Interviewer: A phenylalanine lies in the middle of this site, on a sheet edged with acidic side chains. The target is a Bacillaceae protein containing a sporulation initiation phosphotransferase B C-terminal domain.

Its sequence is: MRNRGTLDVLRHSRHDWLNQIQLIKANLSLGRLERVNNLIEEIVLEANHESNLTNLQAPAFAEYLITFHWEPRLFSMEYEIIGEPVNLSKADELLYKWISSLFTDLENAVNKKADNHLFLSLHIEEAEIRFFFDINGILEDTDFLTEWLQRQPESFSVVEQEITLEQSTIQVSYKF

The starting binder is: SEEERFRELLETDPSYREAYDYFLRNPEYASQRREFDSLSLEKKARLLRKVQFRIAFEEWRRGR

Computed backbone of the complex, before any changes:
Amino acid sequence: MRNRGTLDVLRHSRHDWLNQIQLIKANLSLGRLERVNNLIEEIVLEANHESNLTNLQAPAFAEYLITFHWEPRLFSMEYEIIGEPVNLSKADELLYKWISSLFTDLENAVNKKADNHLFLSLHIEEAEIRFFFDINGILEDTDFLTEWLQRQPESFSVVEQEITLEQSTIQVSYKF
Amino acid sequence: SEEERFRELLETDPSYREAYDYFLRNPEYASQRREFDSLSLEKKARLLRKVQFRIAFEEWRRGR
Repeated sequence: MRNRGTLDVLRHSRHDWLNQIQLIKANLSLGRLERVNNLIEEIVLEANHESNLTNLQAPAFAEYLITFHWEPRLFSMEYEIIGEPVNLSKADELLYKWISSLFTDLENAVNKKADNHLFLSLHIEEAEIRFFFDINGILEDTDFLTEWLQRQPESFSVVEQEITLEQSTIQVSYKF
Repeated sequence: SEEERFRELLETDPSYREAYDYFLRNPEYASQRREFDSLSLEKKARLLRKVQFRIAFEEWRRGR
């Protein structure tokens, strides 16, 4: 049975894939072979990170991150997954609400004319995941970060934070 | 110049210095090293912050 949203999903996925191919083609036509090689390595790494993300068995969390750029956004986002995937099925809704609340508040707080970027790294080691957030650009204020950090669910703890209007680094530990 | 601002970043922030040294010596980053000098200051800093996260991961794993 055909899902009503399936063509939209395929359309977005094809757009992403074609953008990568067009970038490779452009650099190849300019004779930038080392750049082409690096682009291919980056695409493979991105695909591996997506695979590791989906292997966490946390579909709401994973889908949110993978499809984030399908909507127009006031900041760009990239992520990586380091370490062997673990089963997070019991935490899926918690992780989704946790990450989406941050991203929603961040989008409301960024200067819309600035080049805003969030990098998310998940480091996985058996019964613990460390989430590293690198936020750069221009924030109108930082209150939302302080409030978000204060509202961590019980299994989460803030390991480090350094917050400024232009650059913030946050480390949160999730033990499961 | 952006080159001077990058040197100042390395001189004033030990975390960036450590990340840059790790980036220079770790074979994992060989391809990124070839393109590093052409990056804007913002992109250089962003890359080094990713290296800081890698160093933090290595230290965390070692201390477990």

How does the binder meet that residue, target Phe132?

Designer: Its fourth helix crosses the sheet and lays Phe53 and Ala56 against it, while its third helix meets a target helix. All structures and outcomes here are computational predictions, with no experimental measurements behind them.

Interviewer: Take the binder substitutions E35I and R61F together.

Designer: Binder Glu35 pairs with target Arg35 and hydrogen-bonds to Asn38, while binder Arg61 rests on target Glu125. The modelled interface deteriorates sharply, leaving no reliable pose. Greasy side chains probably suit these polar partners badly, though neither substitution can be singled out.

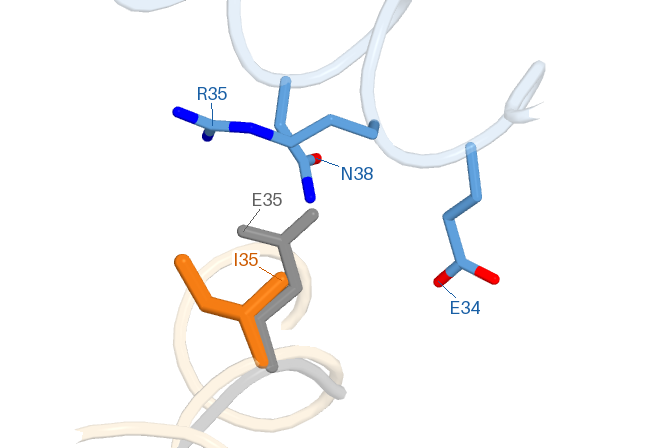
E35I overlaid on the earlier pose near target Glu34, Arg35 and Asn38, with the old side chain gray, the new orange and the target blue. Here and below, any dashes link polar atoms that lie close in one sampled model; some don't hold up in repeat predictions, and the text doesn't count them.

Interviewer: What about E42R with R46M?

Designer: Binder Glu42 grazes target Asn136, which binder Arg46 hydrogen-bonds while lying against His117. This variant is a better predicted binder and becomes the incumbent, the design to beat. Arg42 forms a salt bridge with target Asp115 and hydrogen-bonds to its backbone. Met46 lies against target His117 and Asn136, and binder Arg49 switches its hydrogen bond from Gln167 to Asn136. The new charge pairing plausibly helps, but the credit may be shared.

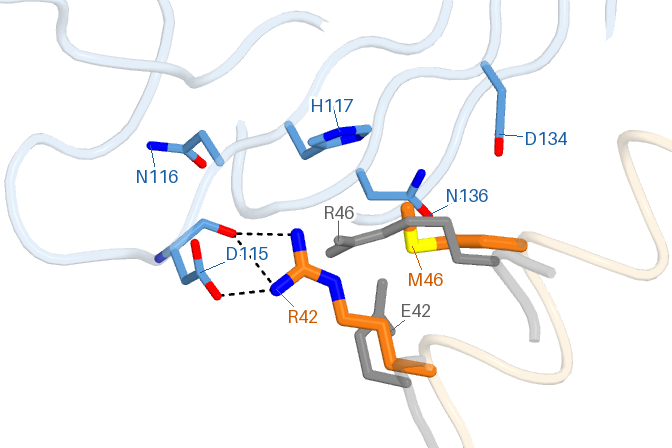
E42R and R46M beside target Asp115, His117 and Asn136.

Interviewer: And F57L?

Designer: Binder Phe57 covers target His123 and Glu125. The variant is a far poorer predicted binder, with no dependable placement. Leucine may lack the reach and flat face needed against the histidine.

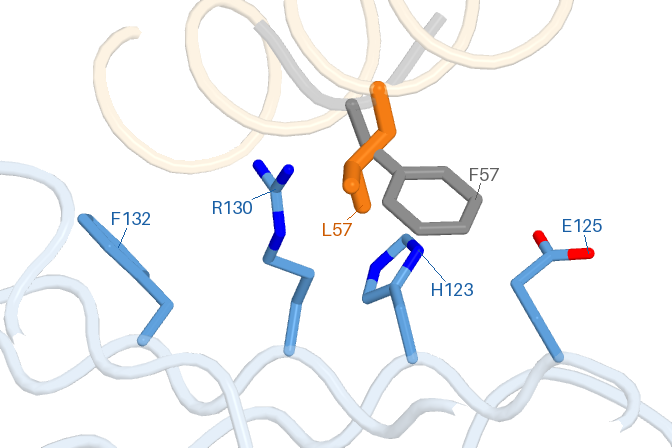
F57L near target His123, Glu125 and Phe132.

Interviewer: What does R42S do?

Designer: It removes the arginine holding target Asp115, and the variant is predicted to bind more weakly. Ser42 finds no lasting partner, which suggests that arginine's length and charge matter here.

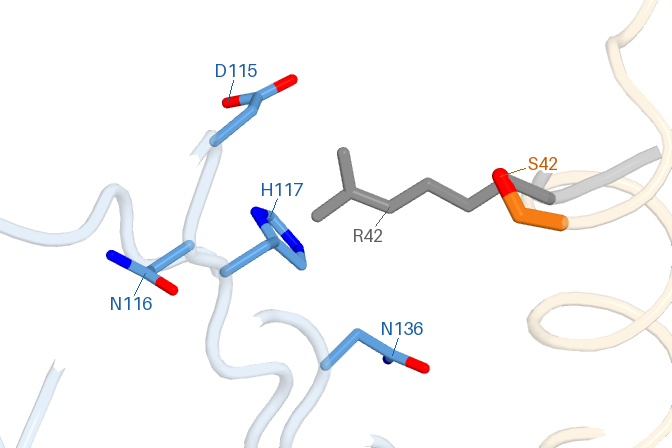
R42S near target Asp115, His117 and Asn136.

Interviewer: Suppose K50Y comes with F53Y.

Designer: Binder Lys50 pairs with target Glu78 and leans on Phe119. Binder Phe53 nestles among target Phe119, Phe132, Asp134 and Thr169. The modelled interface deteriorates greatly, and the pose becomes uncertain. Losing the charge pair could be responsible, as could pushing a hydroxyl into the aromatic patch.

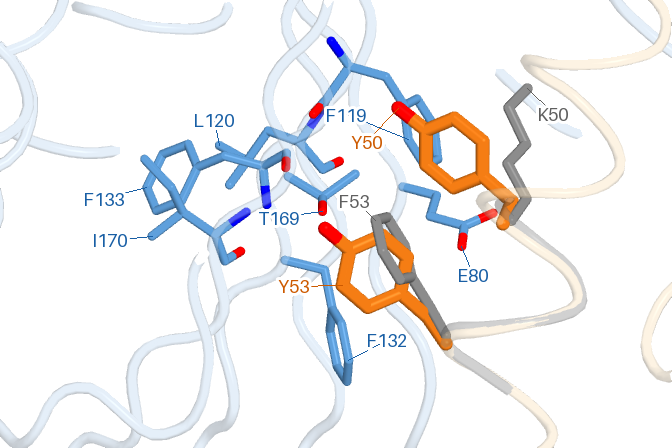
K50Y and F53Y overlaid on the earlier pose near target Phe119, Phe132 and Thr169.

Interviewer: How about R34L and R49A?

Designer: Binder Arg34 pairs with target Glu34 and Glu41 and hydrogen-bonds to Asn38. Binder Arg49 engages target Asp134, Asn136 and Gln167. Predicted binding is much weaker, with no trustworthy pose. Both helices give up salt bridges at once, a likely cause that cannot be divided between them.

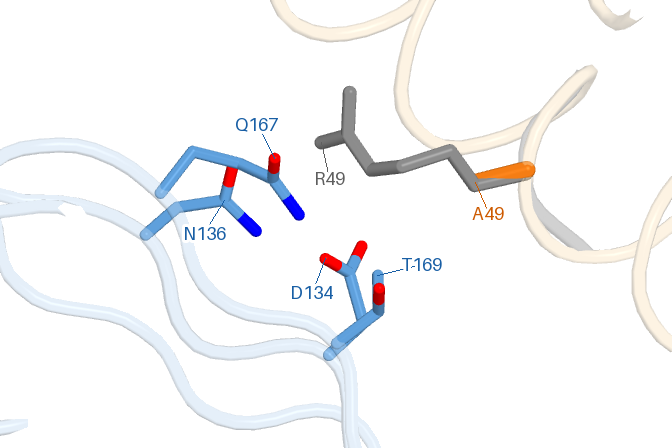
R49A overlaid on the earlier pose near target Asp134, Asn136 and Gln167.

Interviewer: And R54K with R61Q?

Designer: Binder Arg54 only brushes target His123, while binder Arg61 has a salt bridge to Glu125. This is a much poorer predicted binder, without a settled pose. The lost charge may contribute, but these modest contacts hardly explain so large a drop.

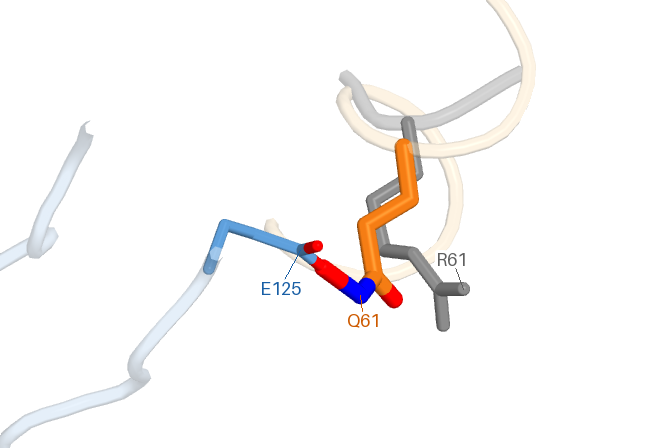
R61Q beside target Glu125.

Interviewer: What happens with W60F and R61A?

Designer: Binder Trp60 spans target Glu125, Glu128 and Arg130, next to Arg61's pairing with Glu125. The modelled interface deteriorates. Phe60 reaches only Glu125, which Ala61 scarcely meets, so the smaller pair probably covers too little of the sheet's edge.

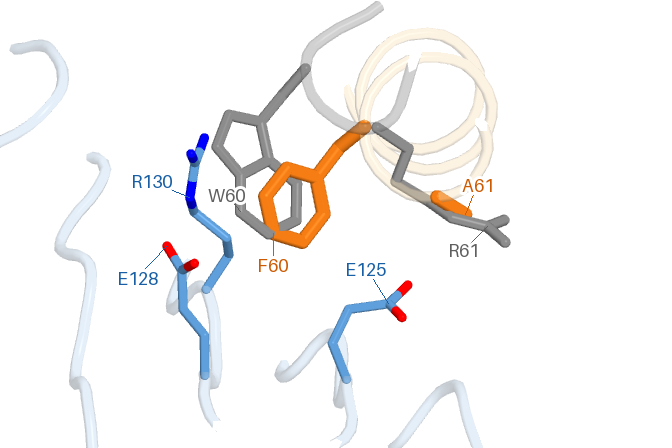
W60F and R61A near target Glu125, Glu128 and Arg130.

Interviewer: Consider M46T with F57Y.

Designer: Binder Met46 touches target His117 and Asn136, and Phe57 touches target His123 and Glu125. Predicted binding is about level, so the incumbent stays. Tyr57 adds contact with target Ile82 and a hydrogen bond to Glu125, but Thr46 loses Asn136, and the binder's third helix sheds bonds to Asn38 and Glu41. Gains and losses may cancel.

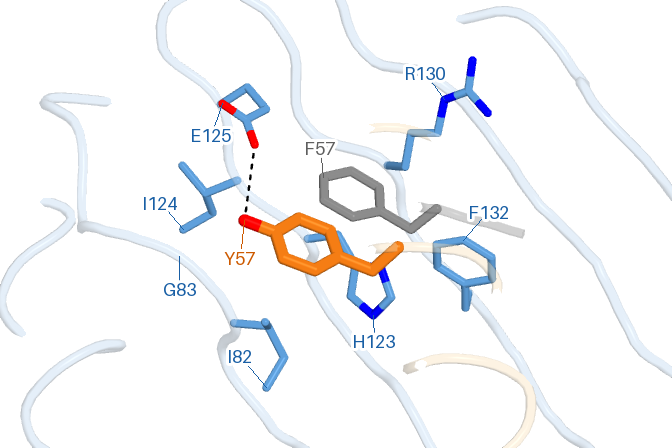
F57Y near target Ile82, His123 and Glu125.

Interviewer: What about E35P?

Designer: Binder Glu35 bonds to target Arg35 and Asn38, though it sits near the like charge of target Glu42. A poorer predicted binder results. Pro35 merely rests against Asn38, and binder Ser31 and Arg34 lose their bonds to target Glu41. Proline removes the charge pair and may also distort the helix.

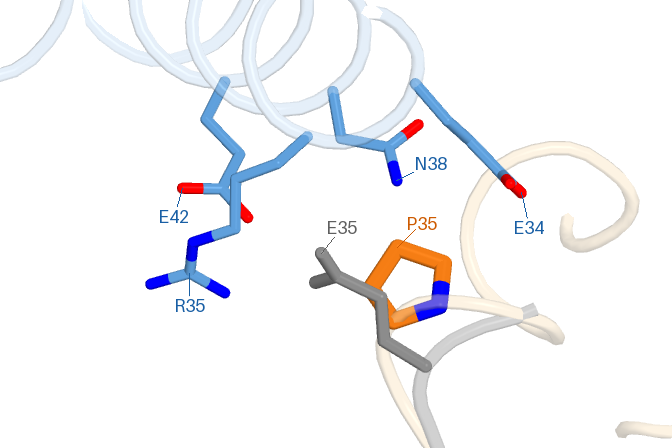
E35P near target Arg35, Asn38 and Glu42.

Interviewer: And R34Q with F53Q?

Designer: Binder Arg34 holds the target helix at Glu34, Asn38 and Glu41, while Phe53 fills the patch around target Phe132. The variant is predicted to bind more weakly. Gln34 just skims target Glu34 and Asn38, and Gln53 keeps only Phe132. Lost charge and lost aromatic packing could each contribute.

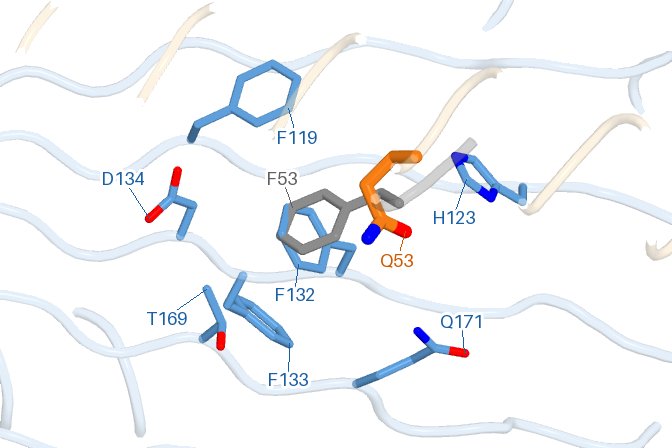
F53Q near target Phe119, Phe132 and Thr169.

Interviewer: How does K50S fare?

Designer: Binder Lys50 links target Glu78 and Phe119. With serine, the modelled interface deteriorates and the pose shifts. Ser50 still touches Phe119 but hydrogen-bonds to target Glu80, leaving Glu78 to binder Lys43, while the third helix loses its bonds to Glu41. A long, positive side chain seems to help keep the binder aligned.

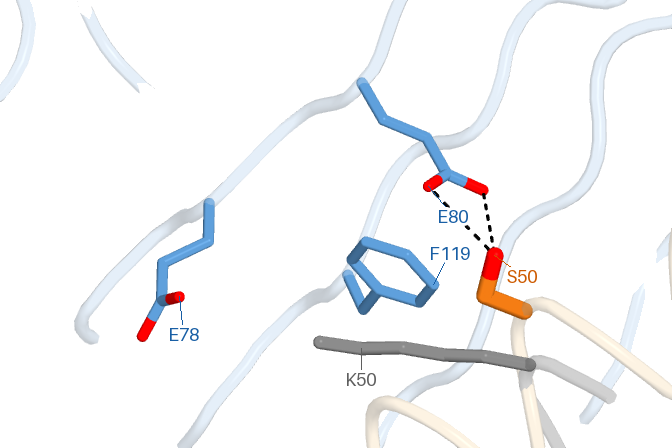
K50S near target Glu78, Glu80 and Phe119.

Interviewer: What about F57Y alone?

Designer: The incumbent's Phe57 lies on target His123 and Glu125. The variant is predicted to bind more tightly and takes over. Tyr57 keeps a ring on His123, reaches Ile82 and hydrogen-bonds to Glu125, apparently combining aromatic packing with a useful hydroxyl. This suggests M46T offset the benefit earlier.

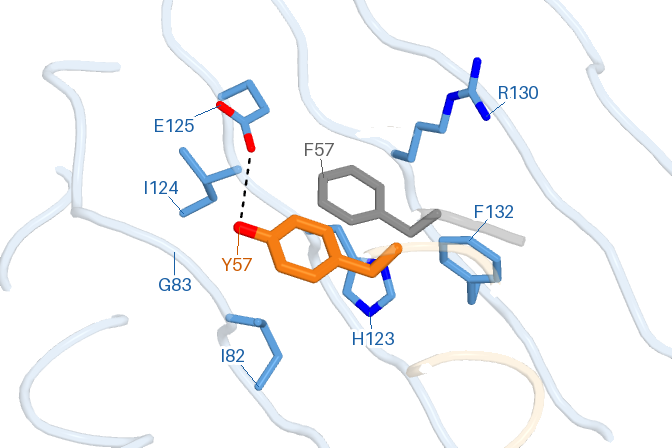
F57Y beside target Ile82, His123 and Glu125.

Interviewer: And K50R?

Designer: Binder Lys50 still pairs with target Glu78 beside Phe119. The modelled interface improves, and this variant becomes the incumbent. Arg50 has the same partners, so the contacts leave the gain unexplained. Its broad guanidinium group may fit the carboxylate and ring better.

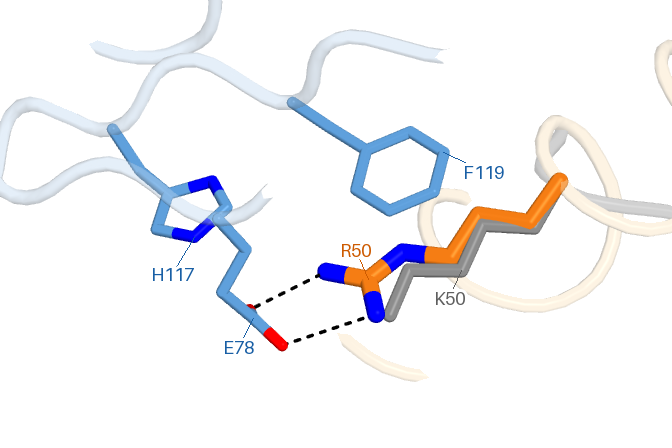
K50R near target Glu78, His117 and Phe119.

Interviewer: Take S31R with R50N.

Designer: Binder Ser31 hydrogen-bonds to target Glu41 and, through backbone, to Asn38, while Arg50 holds target Glu78 and Phe119. Predicted binding is far weaker, and the binder adopts a different pose. Arg31 has no consistent partner, and Asn50 lands on target Arg151. Either substitution could have released an anchor.

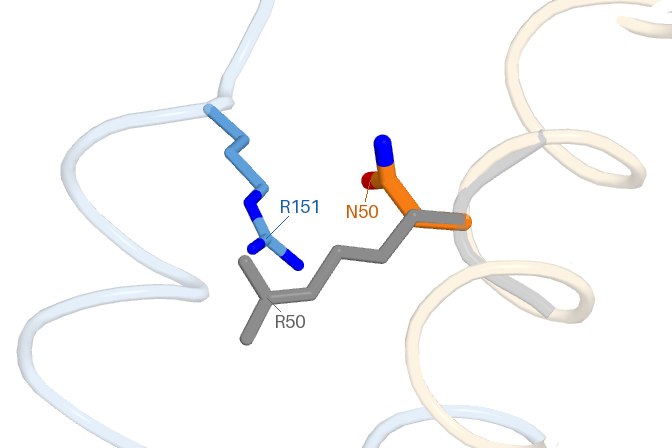
R50N near target Arg151, with the old binder overlaid on the new pose.

Interviewer: What does Q32K do?

Designer: Binder Gln32 makes no sustained contact with the target. The modelled interface is essentially unchanged, and the incumbent stands. Lys32 finds no partner either, so its charge presumably has little to act on.

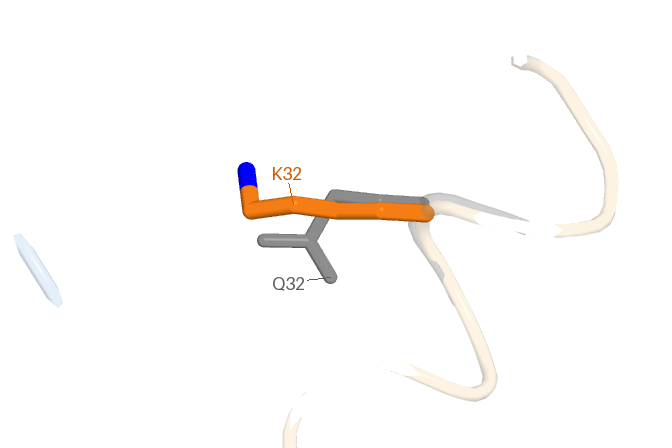
Q32K, with no target residue close enough to draw.

Interviewer: Which design comes out best overall?

Designer: The one carrying E42R, R46M, K50R and F57Y. It is a far better predicted binder than the start, with a confidently modelled interface.

Its sequence is: SEEERFRELLETDPSYREAYDYFLRNPEYASQRREFDSLSLRKKAMLLRRVQFRIAYEEWRRGR

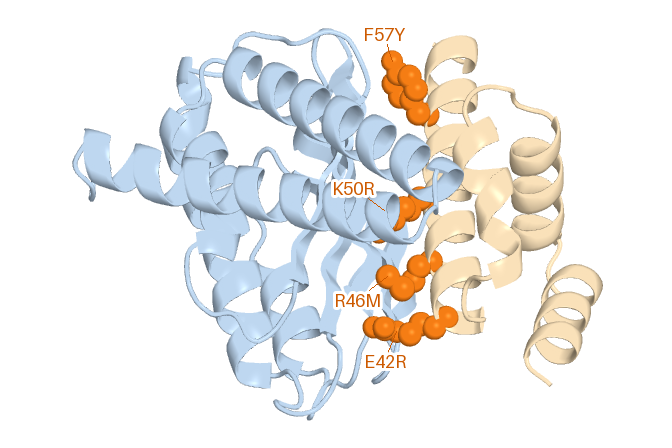
The final complex, with the target pale blue, the binder pale orange and the substituted side chains as orange spheres.

Interviewer: So what does this target want from a binder?

Designer: The predictions favor aromatic packing along the sheet, bordered by long, positive side chains. The clearest single-substitution support is for binder Arg42 at target Asp115, Arg50 at Glu78 and Phe119, and Tyr57 at Ile82, His123 and Glu125. On the target helix, they favor binder Glu35 over proline opposite Arg35.

Evidence from paired substitutions is less certain. It favors keeping binder Phe53 on target Phe119 and Phe132, Trp60 over Glu125 and Arg130, Met46 on His117 and Asn136, Arg49 at Asp134, and Ser31 and Arg34 against the target helix. Arg61 is also worth retaining, though every variant replacing it carries another change.

The predictions disfavor short, neutral residues at binder positions 42 and 50, leucine at 57, and combinations that strip out salt bridges or shrink the aromatic side chains. Extra positive charge appears useful where it can reach an acidic partner.